# Fitting a Nanobody to a Bacterial DUF86 Protein, Step by Step

The target is a DUF86 domain-containing protein from bacteria, and the binder is a nanobody, a small single-domain antibody that grips with three loops, CDR1 to CDR3. Each step below swaps residues in the best design so far, the incumbent. All structures and outcomes here are computed; nothing has been measured.

Target sequence: MTVPLILLKKLAMLREHAARVRRRRPPAQATFEADIDVQDALALSFLVAVQEANDIAMHIAADEGWGLPGSYAEAFEILARNSVITVDHARELGGVASVRNRIAHGYASLDPGRLWIELPAGLDALERFVEAIARLADRASGA

Starting binder sequence: QVQLVESGGGLVQPGRSLRLSCAASGYISSFDIMAWYRQAPGKQRELVASIDSSGRTNYADSVKGRFTISRDNGKNTVYLQMNSLKPEDTAVYYCNVLPFDYWGQGTQVTVSS

A model of the two together, with the target as the first chain:
Amino acid sequence: MTVPLILLKKLAMLREHAARVRRRRPPAQATFEADIDVQDALALSFLVAVQEANDIAMHIAADEGWGLPGSYAEAFEILARNSVITVDHARELGGVASVRNRIAHGYASLDPGRLWIELPAGLDALERFVEAIARLADRASGA
Amino acid sequence: QVQLVESGGGLVQPGRSLRLSCAASGYISSFDIMAWYRQAPGKQRELVASIDSSGRTNYADSVKGRFTISRDNGKNTVYLQMNSLKPEDTAVYYCNVLPFDYWGQGTQVTVSS
């Protein structure tokens, strides 16, 4: 597998937006729940990070001929079926996609307390995805 | 498909303790978040405590220092140790698994003289 420049750019964007979520997270949940500007900023950065992760997964699946996923969750499942990530990791990223969908399609009714507890776990899953793709890229360049 | 079964609720006097348990049947990823919510009559359901797969916990301000959430190793079981119970802790307590939003049927906790 060759890792084109476009995937490396998407990894950089993913890393940057994940870092924004961690850096801008206030120390207390009550502060997050009271501040719509912080909620908007973290939600947007998380949404962009998930979008970049999905774009990476879709690009790899298409490039390898593994199919065209119909959803974010399916894209990660295809990678798991082909041993790029584990089955458990794909399930976790499916949960990350669920959070992203609530931000994208139901933001007006979003529960900020729920988002507060979901974001750290989601970032952990995304960072492991970055590591998995980076390892894949290193193997491709070392071949 | 996940089924959640809560247990351990009951009637207790103020200042006493209870331990709630939630057992999950069916598949739960080791990375899912397990949580307790409660709902008192006439009030909105509120988050009480959560624990993720890394052991990261979160508590409502009203229960910090009194309640402890824990997760059993190798099992999809979560516990809520409730110490120094107050009448305002009276509610139906629900187990929840996030982000896929599975809910149990709830267990009643009543704290009164």
């Amino acid at each position: 597998m060759t890792v084109p420049l476009i995937l490396l750019k998407k990894l950089a964007m993913l890393r940057e937006h994940a870092a924004r979520v961690r850096r801008r997270r206030p120390p207390a949940q009550a502060t997050f729940e009271a501040d719509i500007d912080v909620q908007d900023a973290l939600a947007l950065s998380f949404l962009v990070a998930v979008q970049e992760a999905n774009d990476i997964a879709m690009h790899i699946a298409a490039d390898e001929g593994w199919g065209l996923p119909g959803s974010y969750a399916e894209a990660f499942e295809i990678l798991a079926r082909n041993s790029v990530i584990t089955v458990d990791h794909a399930r976790e990223l499916g949960g990350v996609a669920s959070v992203r969908n609530r931000i994208a399609h139901g933001y007006a009714s979003l529960d900020p307390g729920r988002l507060w507890i979901e974001l750290p776990a989601g970032l952990d899953a995304l960072e492991r995805f970055v590591e998995a793709i980076a390892r894949l890229a290193d193997r491709a360049s070392g071949a | 498909q996940v089924q959640l079964v809560e247990s351990g609720g009951g009637l207790v006097q103020p200042g006493r303790s209870l331990r709630l348990s939630c057992a999950a049947s069916g598949y739960i990823s080791s990375f899912d978040i397990m949580a307790w919510y409660r709902q008192a009559p006439g009030k909105q359901r509120e988050l009480v405590a959560s624990i993720d797969s890394s052991g990261r916990t979160n508590y409502a301000d009203s229960v910090k220092g009194r309640f402890t959430i824990s997760r059993d190793n190798g099992k999809n079981t979560v516990y809520l140790q409730m110490n120094s119970l107050k009448p305002e802790d009276t509610a139906v307590y629900y187990c929840n698994v996030l982000p896929f939003d599975y809910w149990g049927q709830g267990t009643q906790v009543t704290v009164s003289s």

Residues are numbered sequentially along each chain, not by an antibody scheme.

In the starting model, the binder sits against target helices. CDR1 lies over the target's Asp88, Arg91 and Glu92, with binder Asp32 forming a salt bridge to Arg91. From CDR2, binder Arg56 pairs with the target's Asp124, though it also sits near the like-charged Arg22, while Asn58 hydrogen-bonds to Gln29 and Trp116. The short CDR3 rests near Gly95, Arg114 and Ile117.

## CDR1 beside Asp88 and Arg91

Step 1 is Y27N/S30T. In the starting design, binder Tyr27 hydrogen-bonds to the target's Asp88 and packs on Arg91, while Ser30 only grazes Asp88. With the starting design as the baseline, Y27N/S30T is predicted to raise affinity for the target by a large margin. Asn27 now makes a backbone hydrogen bond to Arg91, and Thr30 has no lasting contact. That is less contact than before, so the contacts don't explain the gain. Both replacements carry forward into the new incumbent.

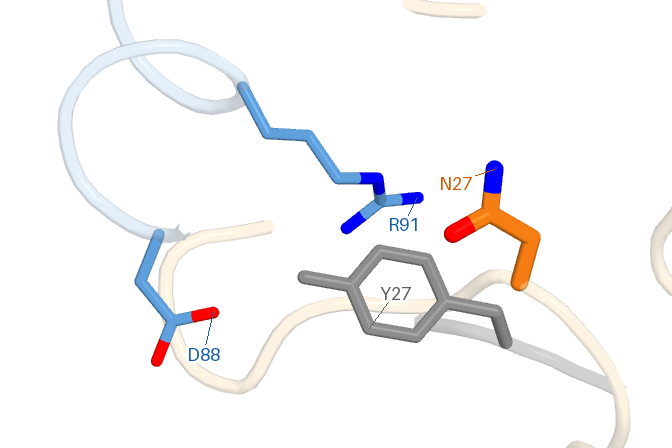
Y27N near the target's Asp88 and Arg91, with the old side chain in gray, the new one in orange and the target's residues in blue. Only one of the repeated predictions is pictured each time, with dashes for its possible hydrogen bonds; the text goes by what most predictions agree on, which may be fewer bonds.

## CDR3 between Gly95 and Ile117

Step 2 is L98I/P99L. Binder Leu98 packs on the target's Arg114, Ile117 and Glu118; Pro99 packs on Gly95 and makes a backbone hydrogen bond to Arg114. With L98I/P99L, the predicted association of this binder with the target seems to deteriorate badly, and the incumbent stays. The model finds no dependable placement for either new side chain. Ile branches closer to the backbone than Leu, so it may fill the space differently, but the pair can't be separated.

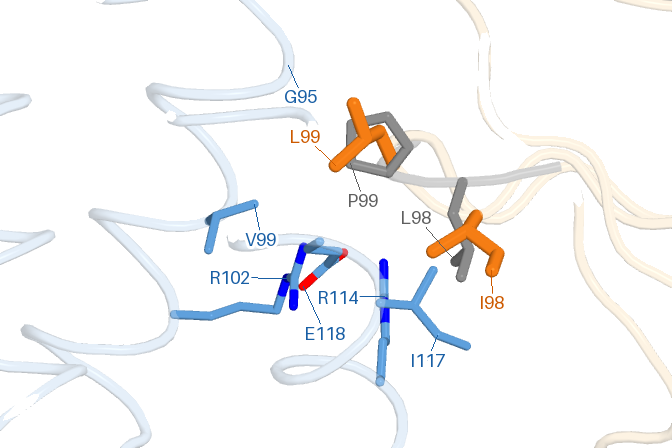
L98I/P99L with the target's Gly95, Val99, Arg102, Arg114, Ile117 and Glu118.

## CDR1 and CDR2 side by side

Step 3 is N27Y/F31I, which restores the original Tyr27. In the incumbent, binder Asn27 makes its backbone hydrogen bond to the target's Arg91, and Phe31 packs on Glu92. A note on this pair: with N27Y/F31I in place, the binder is predicted to bind the target far worse, so the incumbent stands. Neither residue has a trustworthy modelled position. Ile lacks the flat aromatic ring of Phe, which may be part of the problem.

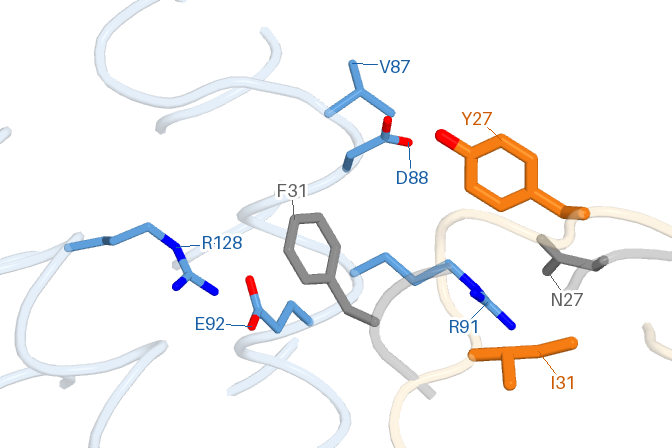
N27Y/F31I laid onto the earlier design's pose, with the target's Val87, Asp88, Arg91, Glu92 and Arg128.

Step 4 is F31D/R56H. Phe31 packs on the target's Glu92, and binder Arg56 packs on Pro120 and forms the salt bridge with Asp124. F31D/R56H is expected to make the binder bind the target much worse, and the incumbent is kept. The modelled contacts are too uncertain to read. Asp31 would put a negative charge near Glu92, a likely source of repulsion.

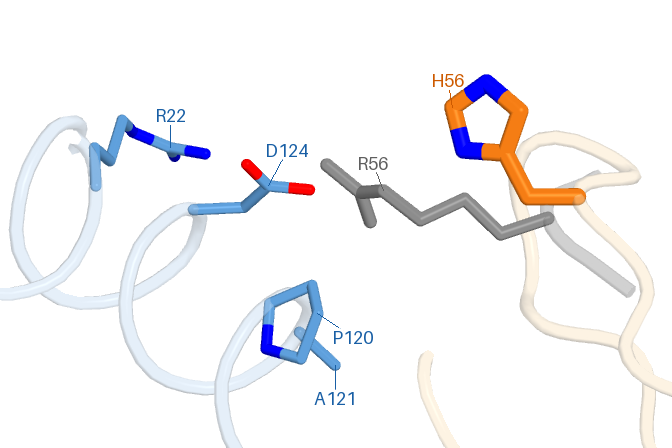
R56H laid onto the earlier design's pose, with the target's Arg22, Pro120, Ala121 and Asp124.

Step 5 is S29Q/S50I. Binder Ser29 packs on the target's Arg91, and Ser50 packs on Ile117. When S29Q/S50I is introduced, the complex with the target is predicted to be far weaker; the incumbent remains. Neither side chain settles in the model. Both replacements are bulkier than Ser, so crowding is a plausible cause.

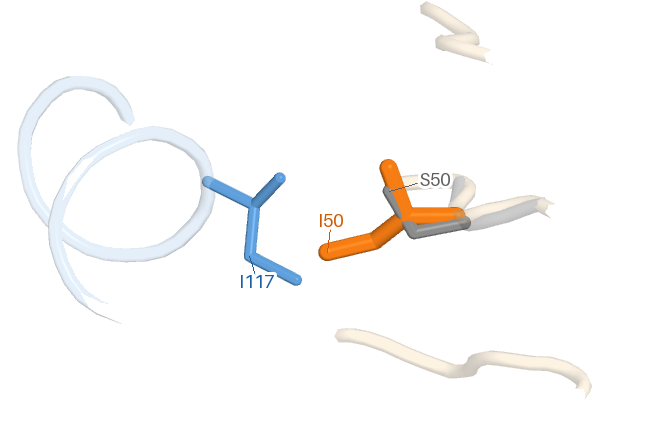
S50I laid onto the earlier design's pose, with the target's Ile117.

Step 6 is N27Q/N58M. Asn27 holds Arg91 through its backbone, while binder Asn58 hydrogen-bonds to the target's Trp116 and packs on Ile117. With the incumbent as the baseline, N27Q/N58M is predicted to lower affinity for the target sharply, and it is not adopted. Gln27 just brushes Arg91. Met58 still packs on Ile117 but loses the hydrogen bond, as expected for a side chain without a polar amide. Elsewhere, Thr30 gains a hydrogen bond to Glu92 and Phe31 gains packing on Gly95 and Ala121, while Ile33 loses its packing on Ala121.

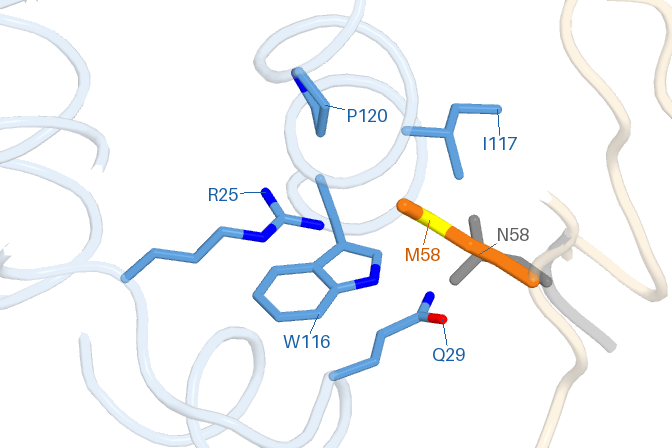
N58M with the target's Arg25, Gln29, Trp116, Ile117 and Pro120.

## CDR3 and the Arg114 side

Step 7 is P99L/D101A. Pro99 has its packing on the target's Gly95 and its backbone bond to Arg114; binder Asp101 packs on Arg114 and forms a salt bridge with it. With P99L/D101A, the predicted association of this binder with the target seems to decline steeply, leaving the incumbent in place. No reliable contacts emerge for either position. Ala has no charge to offer Arg114, which probably contributes.

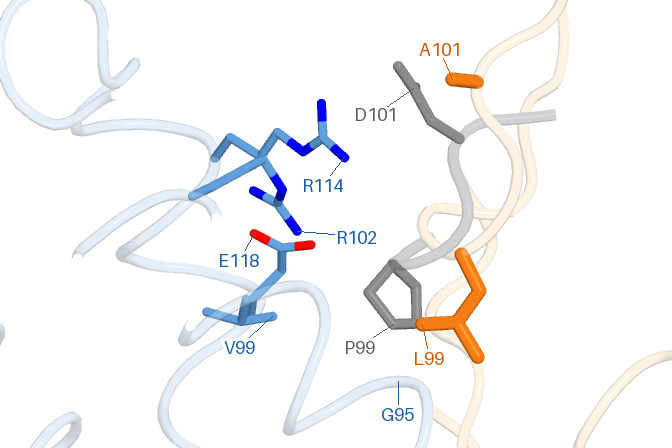
P99L/D101A laid onto the earlier design's pose, with the target's Gly95, Val99, Arg102, Arg114 and Glu118.

Step 8 is S29D/D101T. Ser29 packs on Arg91, and Asp101 holds its salt bridge to Arg114. Another note: with S29D/D101T in place, the binder is predicted to bind the target far worse, and the incumbent holds its place. The model can't position the new residues with any confidence. Thr is polar but uncharged, so it can't replace the bridge to Arg114.

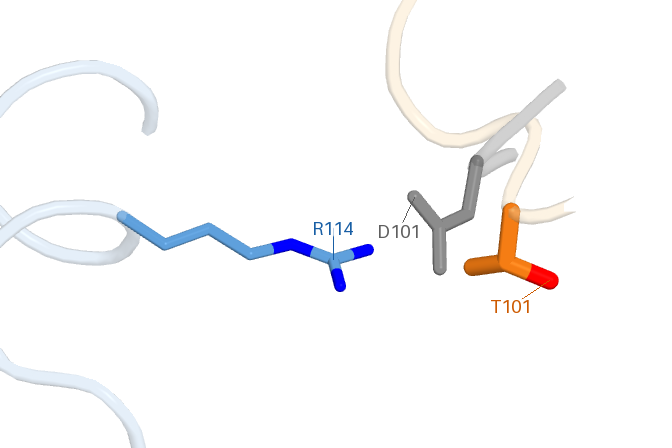
D101T laid onto the earlier design's pose, with the target's Arg114.

Step 9 is L98I/F100P. Leu98 packs on the target's Arg114, Ile117 and Glu118, and binder Phe100 packs on Gly94 and Gly95. L98I/F100P is expected to make the binder bind the target much worse, so neither replacement is kept. Their modelled positions are unclear. Pro has no aromatic ring to lay against the two glycines, one possible reason.

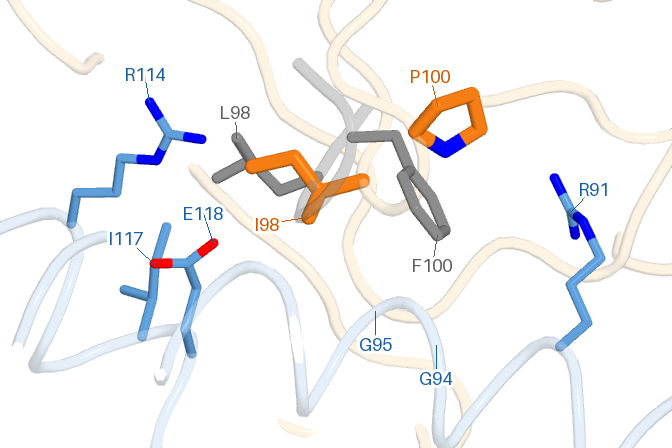
L98I/F100P laid onto the earlier design's pose, with the target's Arg91, Gly94, Gly95, Arg114, Ile117 and Glu118.

## Charges and greasy contacts across the loops

Step 10 is D32T/R56M. Binder Asp32 forms a salt bridge with the target's Arg91, and Arg56 forms one with Asp124. When D32T/R56M is introduced, the complex with the target is predicted to be far weaker, and the incumbent is unchanged. The model offers no solid pose for the replacements. Neither Thr nor Met is charged, so neither can take over a salt bridge, though this pair can't show which loss matters.

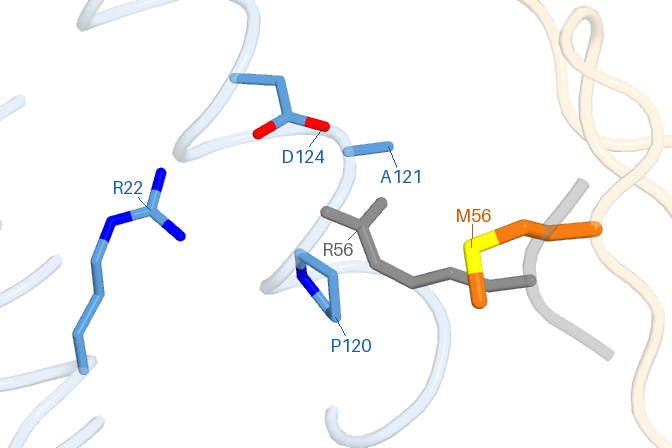
R56M with the target's Arg22, Pro120, Ala121 and Asp124.

Step 11 is N27D/S29N. Asn27 makes its backbone hydrogen bond to Arg91, and Ser29 packs on that same target residue. With the incumbent as the baseline, N27D/S29N is predicted to lower affinity for the target, plainly but not drastically; the incumbent stays. Asp27 loses the hydrogen bond and keeps only a slight touch on Arg91, while Asn29 still packs there. The target's Asp88 is close by, so an added negative charge may be unwelcome.

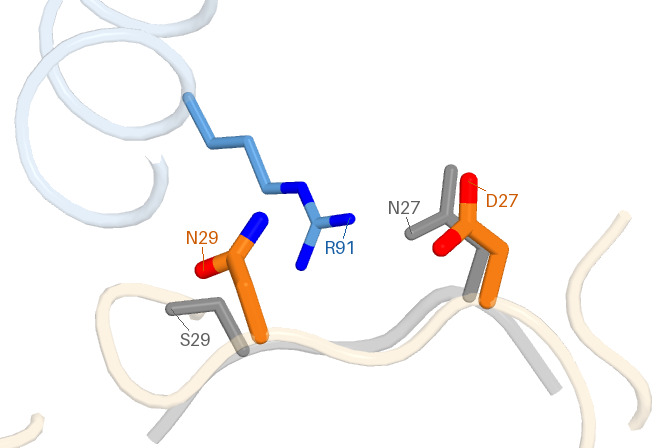
N27D/S29N with the target's Arg91.

Step 12 is S29Y/L98D. Ser29 packs on Arg91, and Leu98 packs on Arg114, Ile117 and Glu118. With S29Y/L98D, the predicted association of this binder with the target seems to worsen greatly, so the incumbent is retained. Neither new side chain finds a credible place. Asp is a poor match for greasy Ile117, which may account for some of the loss.

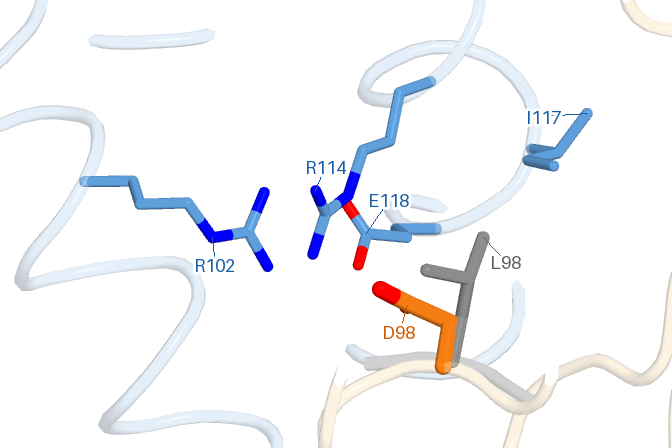
L98D laid onto the earlier design's pose, with the target's Arg102, Arg114, Ile117 and Glu118.

Step 13 is R56L/L98D. Arg56 packs on Pro120 and pairs with Asp124; Leu98 has the contacts just described. Noted for this step: with R56L/L98D in place, the binder is predicted to bind the target far worse, and the incumbent goes on unaltered. Again, the new contacts can't be read reliably. Leu56 is uncharged and can't pair with Asp124, a likely handicap.

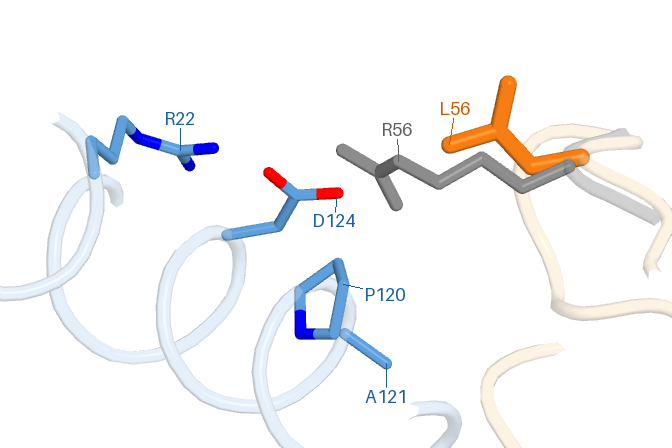
R56L laid onto the earlier design's pose, with the target's Arg22, Pro120, Ala121 and Asp124.

## CDR1, CDR2 and position 99

Step 14 is I28R/F31L. Binder Ile28 lightly touches the target's Arg91, and Phe31 packs on Glu92. I28R/F31L is expected to make the binder bind the target worse, a plain drop rather than a large one, and the incumbent stays. Arg28 still makes only a light touch, and Leu31 has no steady contact. Pro99 gains packing on Val99, but Asn27 loses its backbone bond to Arg91 and Asp101 its packing on Arg114. Arg28 near Arg91 places like charges together, which may hurt.

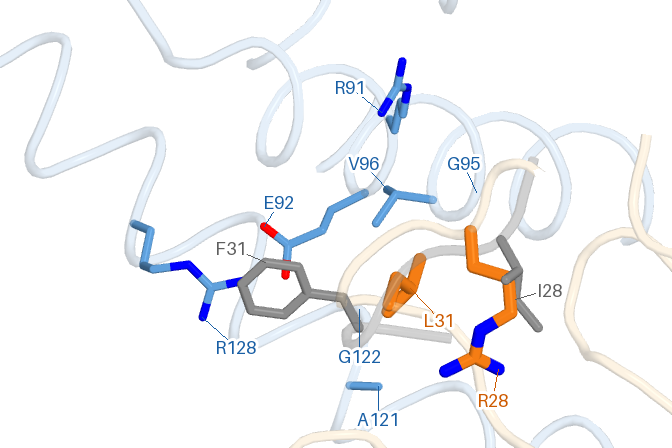
I28R/F31L with the target's Arg91, Glu92, Gly95, Val96, Ala121, Gly122 and Arg128.

Step 15 is D52Y/P99I. Binder Asp52 only skims the target's Ala121, while Pro99 packs on Gly95 and bonds to Arg114 through its backbone. When D52Y/P99I is introduced, the complex with the target is predicted to be far weaker; the incumbent survives. Neither residue is placed convincingly, and the contacts don't show which one matters more.

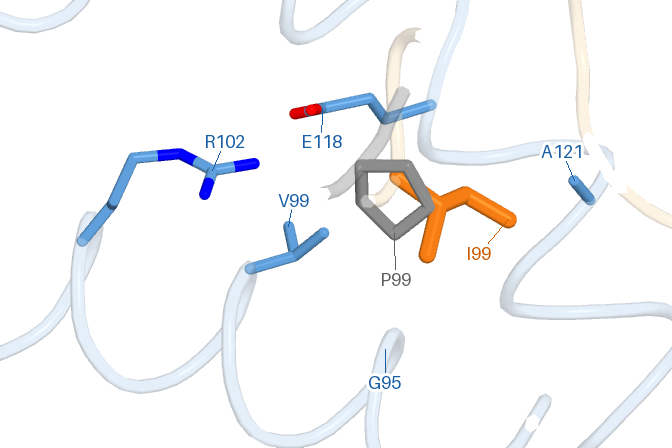
P99I with the target's Gly95, Val99, Arg102, Glu118 and Ala121.

Step 16 is I33P/P99W. Binder Ile33 packs on the target's Ile117, Glu118 and Ala121, and Pro99 has the same contacts as in the previous step. With the incumbent as the baseline, I33P/P99W is predicted to raise affinity for the target, a plain gain. Trp99 packs on Gly95, Val96, Val99, Glu118 and Ala121, and its backbone hydrogen-bonds to Ser98 and Arg102. Pro33 keeps a faint touch on Ala121. Ser29 gains hydrogen bonds to Asp88, while Asp32 loses its salt bridge with Arg91. Trp's broad aromatic surface probably helps cover this patch. Both replacements carry forward into the new incumbent.

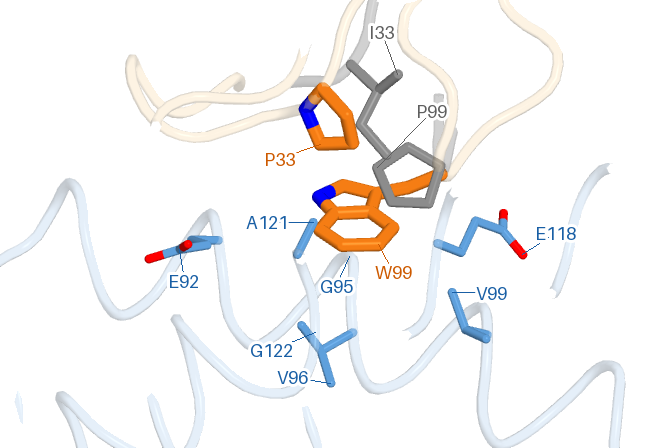
I33P/P99W with the target's Glu92, Gly95, Val96, Val99, Glu118, Ala121 and Gly122.

Step 17 is R56Q/N58L. Arg56 keeps its salt bridge to Asp124, and Asn58 hydrogen-bonds to Gln29 and packs on Ile117. With R56Q/N58L, the predicted association of this binder with the target seems to deteriorate badly, and the incumbent stays. The model gives neither side chain a firm position. Gln is uncharged and Leu can't hydrogen-bond through its side chain, so both polar links are probably lost.

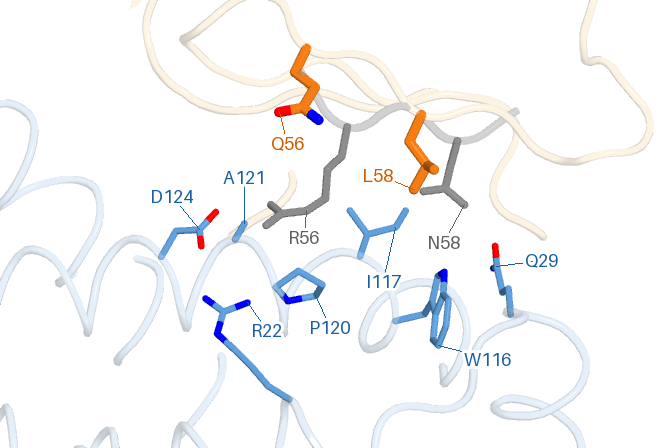
R56Q/N58L with the target's Arg22, Gln29, Trp116, Ile117, Pro120, Ala121 and Asp124.

The best design overall is therefore the one from step 16, which carries Y27N/S30T/I33P/P99W and is predicted to bind far better than the start.

Final binder sequence: QVQLVESGGGLVQPGRSLRLSCAASGNISTFDPMAWYRQAPGKQRELVASIDSSGRTNYADSVKGRFTISRDNGKNTVYLQMNSLKPEDTAVYYCNVLWFDYWGQGTQVTVSS

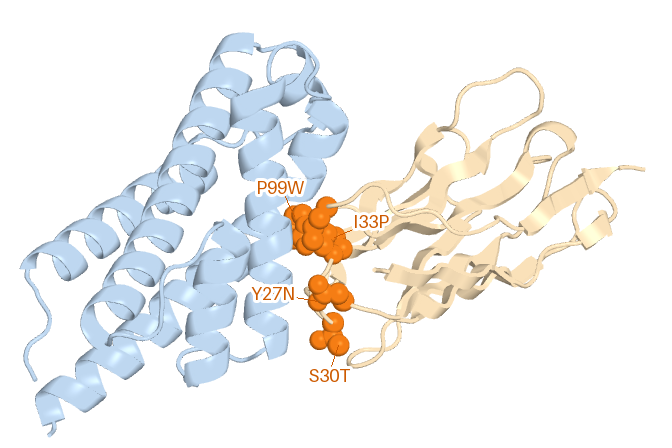
The whole final complex, with the target in pale blue, the binder in pale orange and the side chains that differ from the start as orange spheres.

## What this target wants from a binder

Every step changed two residues at once, so these lessons are what the predictions favor, not proof about single positions.

In CDR3, they favor a broad aromatic at position 99, where Trp covers Gly95, Val96, Val99 and Ala121; Leu and Ile both appeared in losing pairs. Trp arrived together with Pro33, so the credit is shared. Position 98 favors Leu over Ile or Asp, position 100 favors Phe over Pro, and position 101 favors a negative charge to meet Arg114.

In CDR2, Arg56 looks worth keeping for Asp124: His, Met, Leu and Gln all featured in large losses. Asn58 suits a spot that wants both a hydrogen bond and packing on Ile117, which Met and Leu did not satisfy. Ser50 is best left small, on the evidence of one pair.

In CDR1, the predictions favor Asn27 over Tyr, Gln or Asp, and an aromatic at position 31. Position 29 favors small Ser, which hydrogen-bonds to Asp88 in the final model; larger Asn, Asp, Gln and Tyr all came in losing pairs. Thr30 also bonds to Asp88 there, though it entered alongside Asn27. Asp32 is less certain, since its salt bridge is absent from the best design.

Above all, avoid removing the charges that face Asp124 and Arg114, placing acids against Ile117 or Glu92, and adding bulk beside Arg91.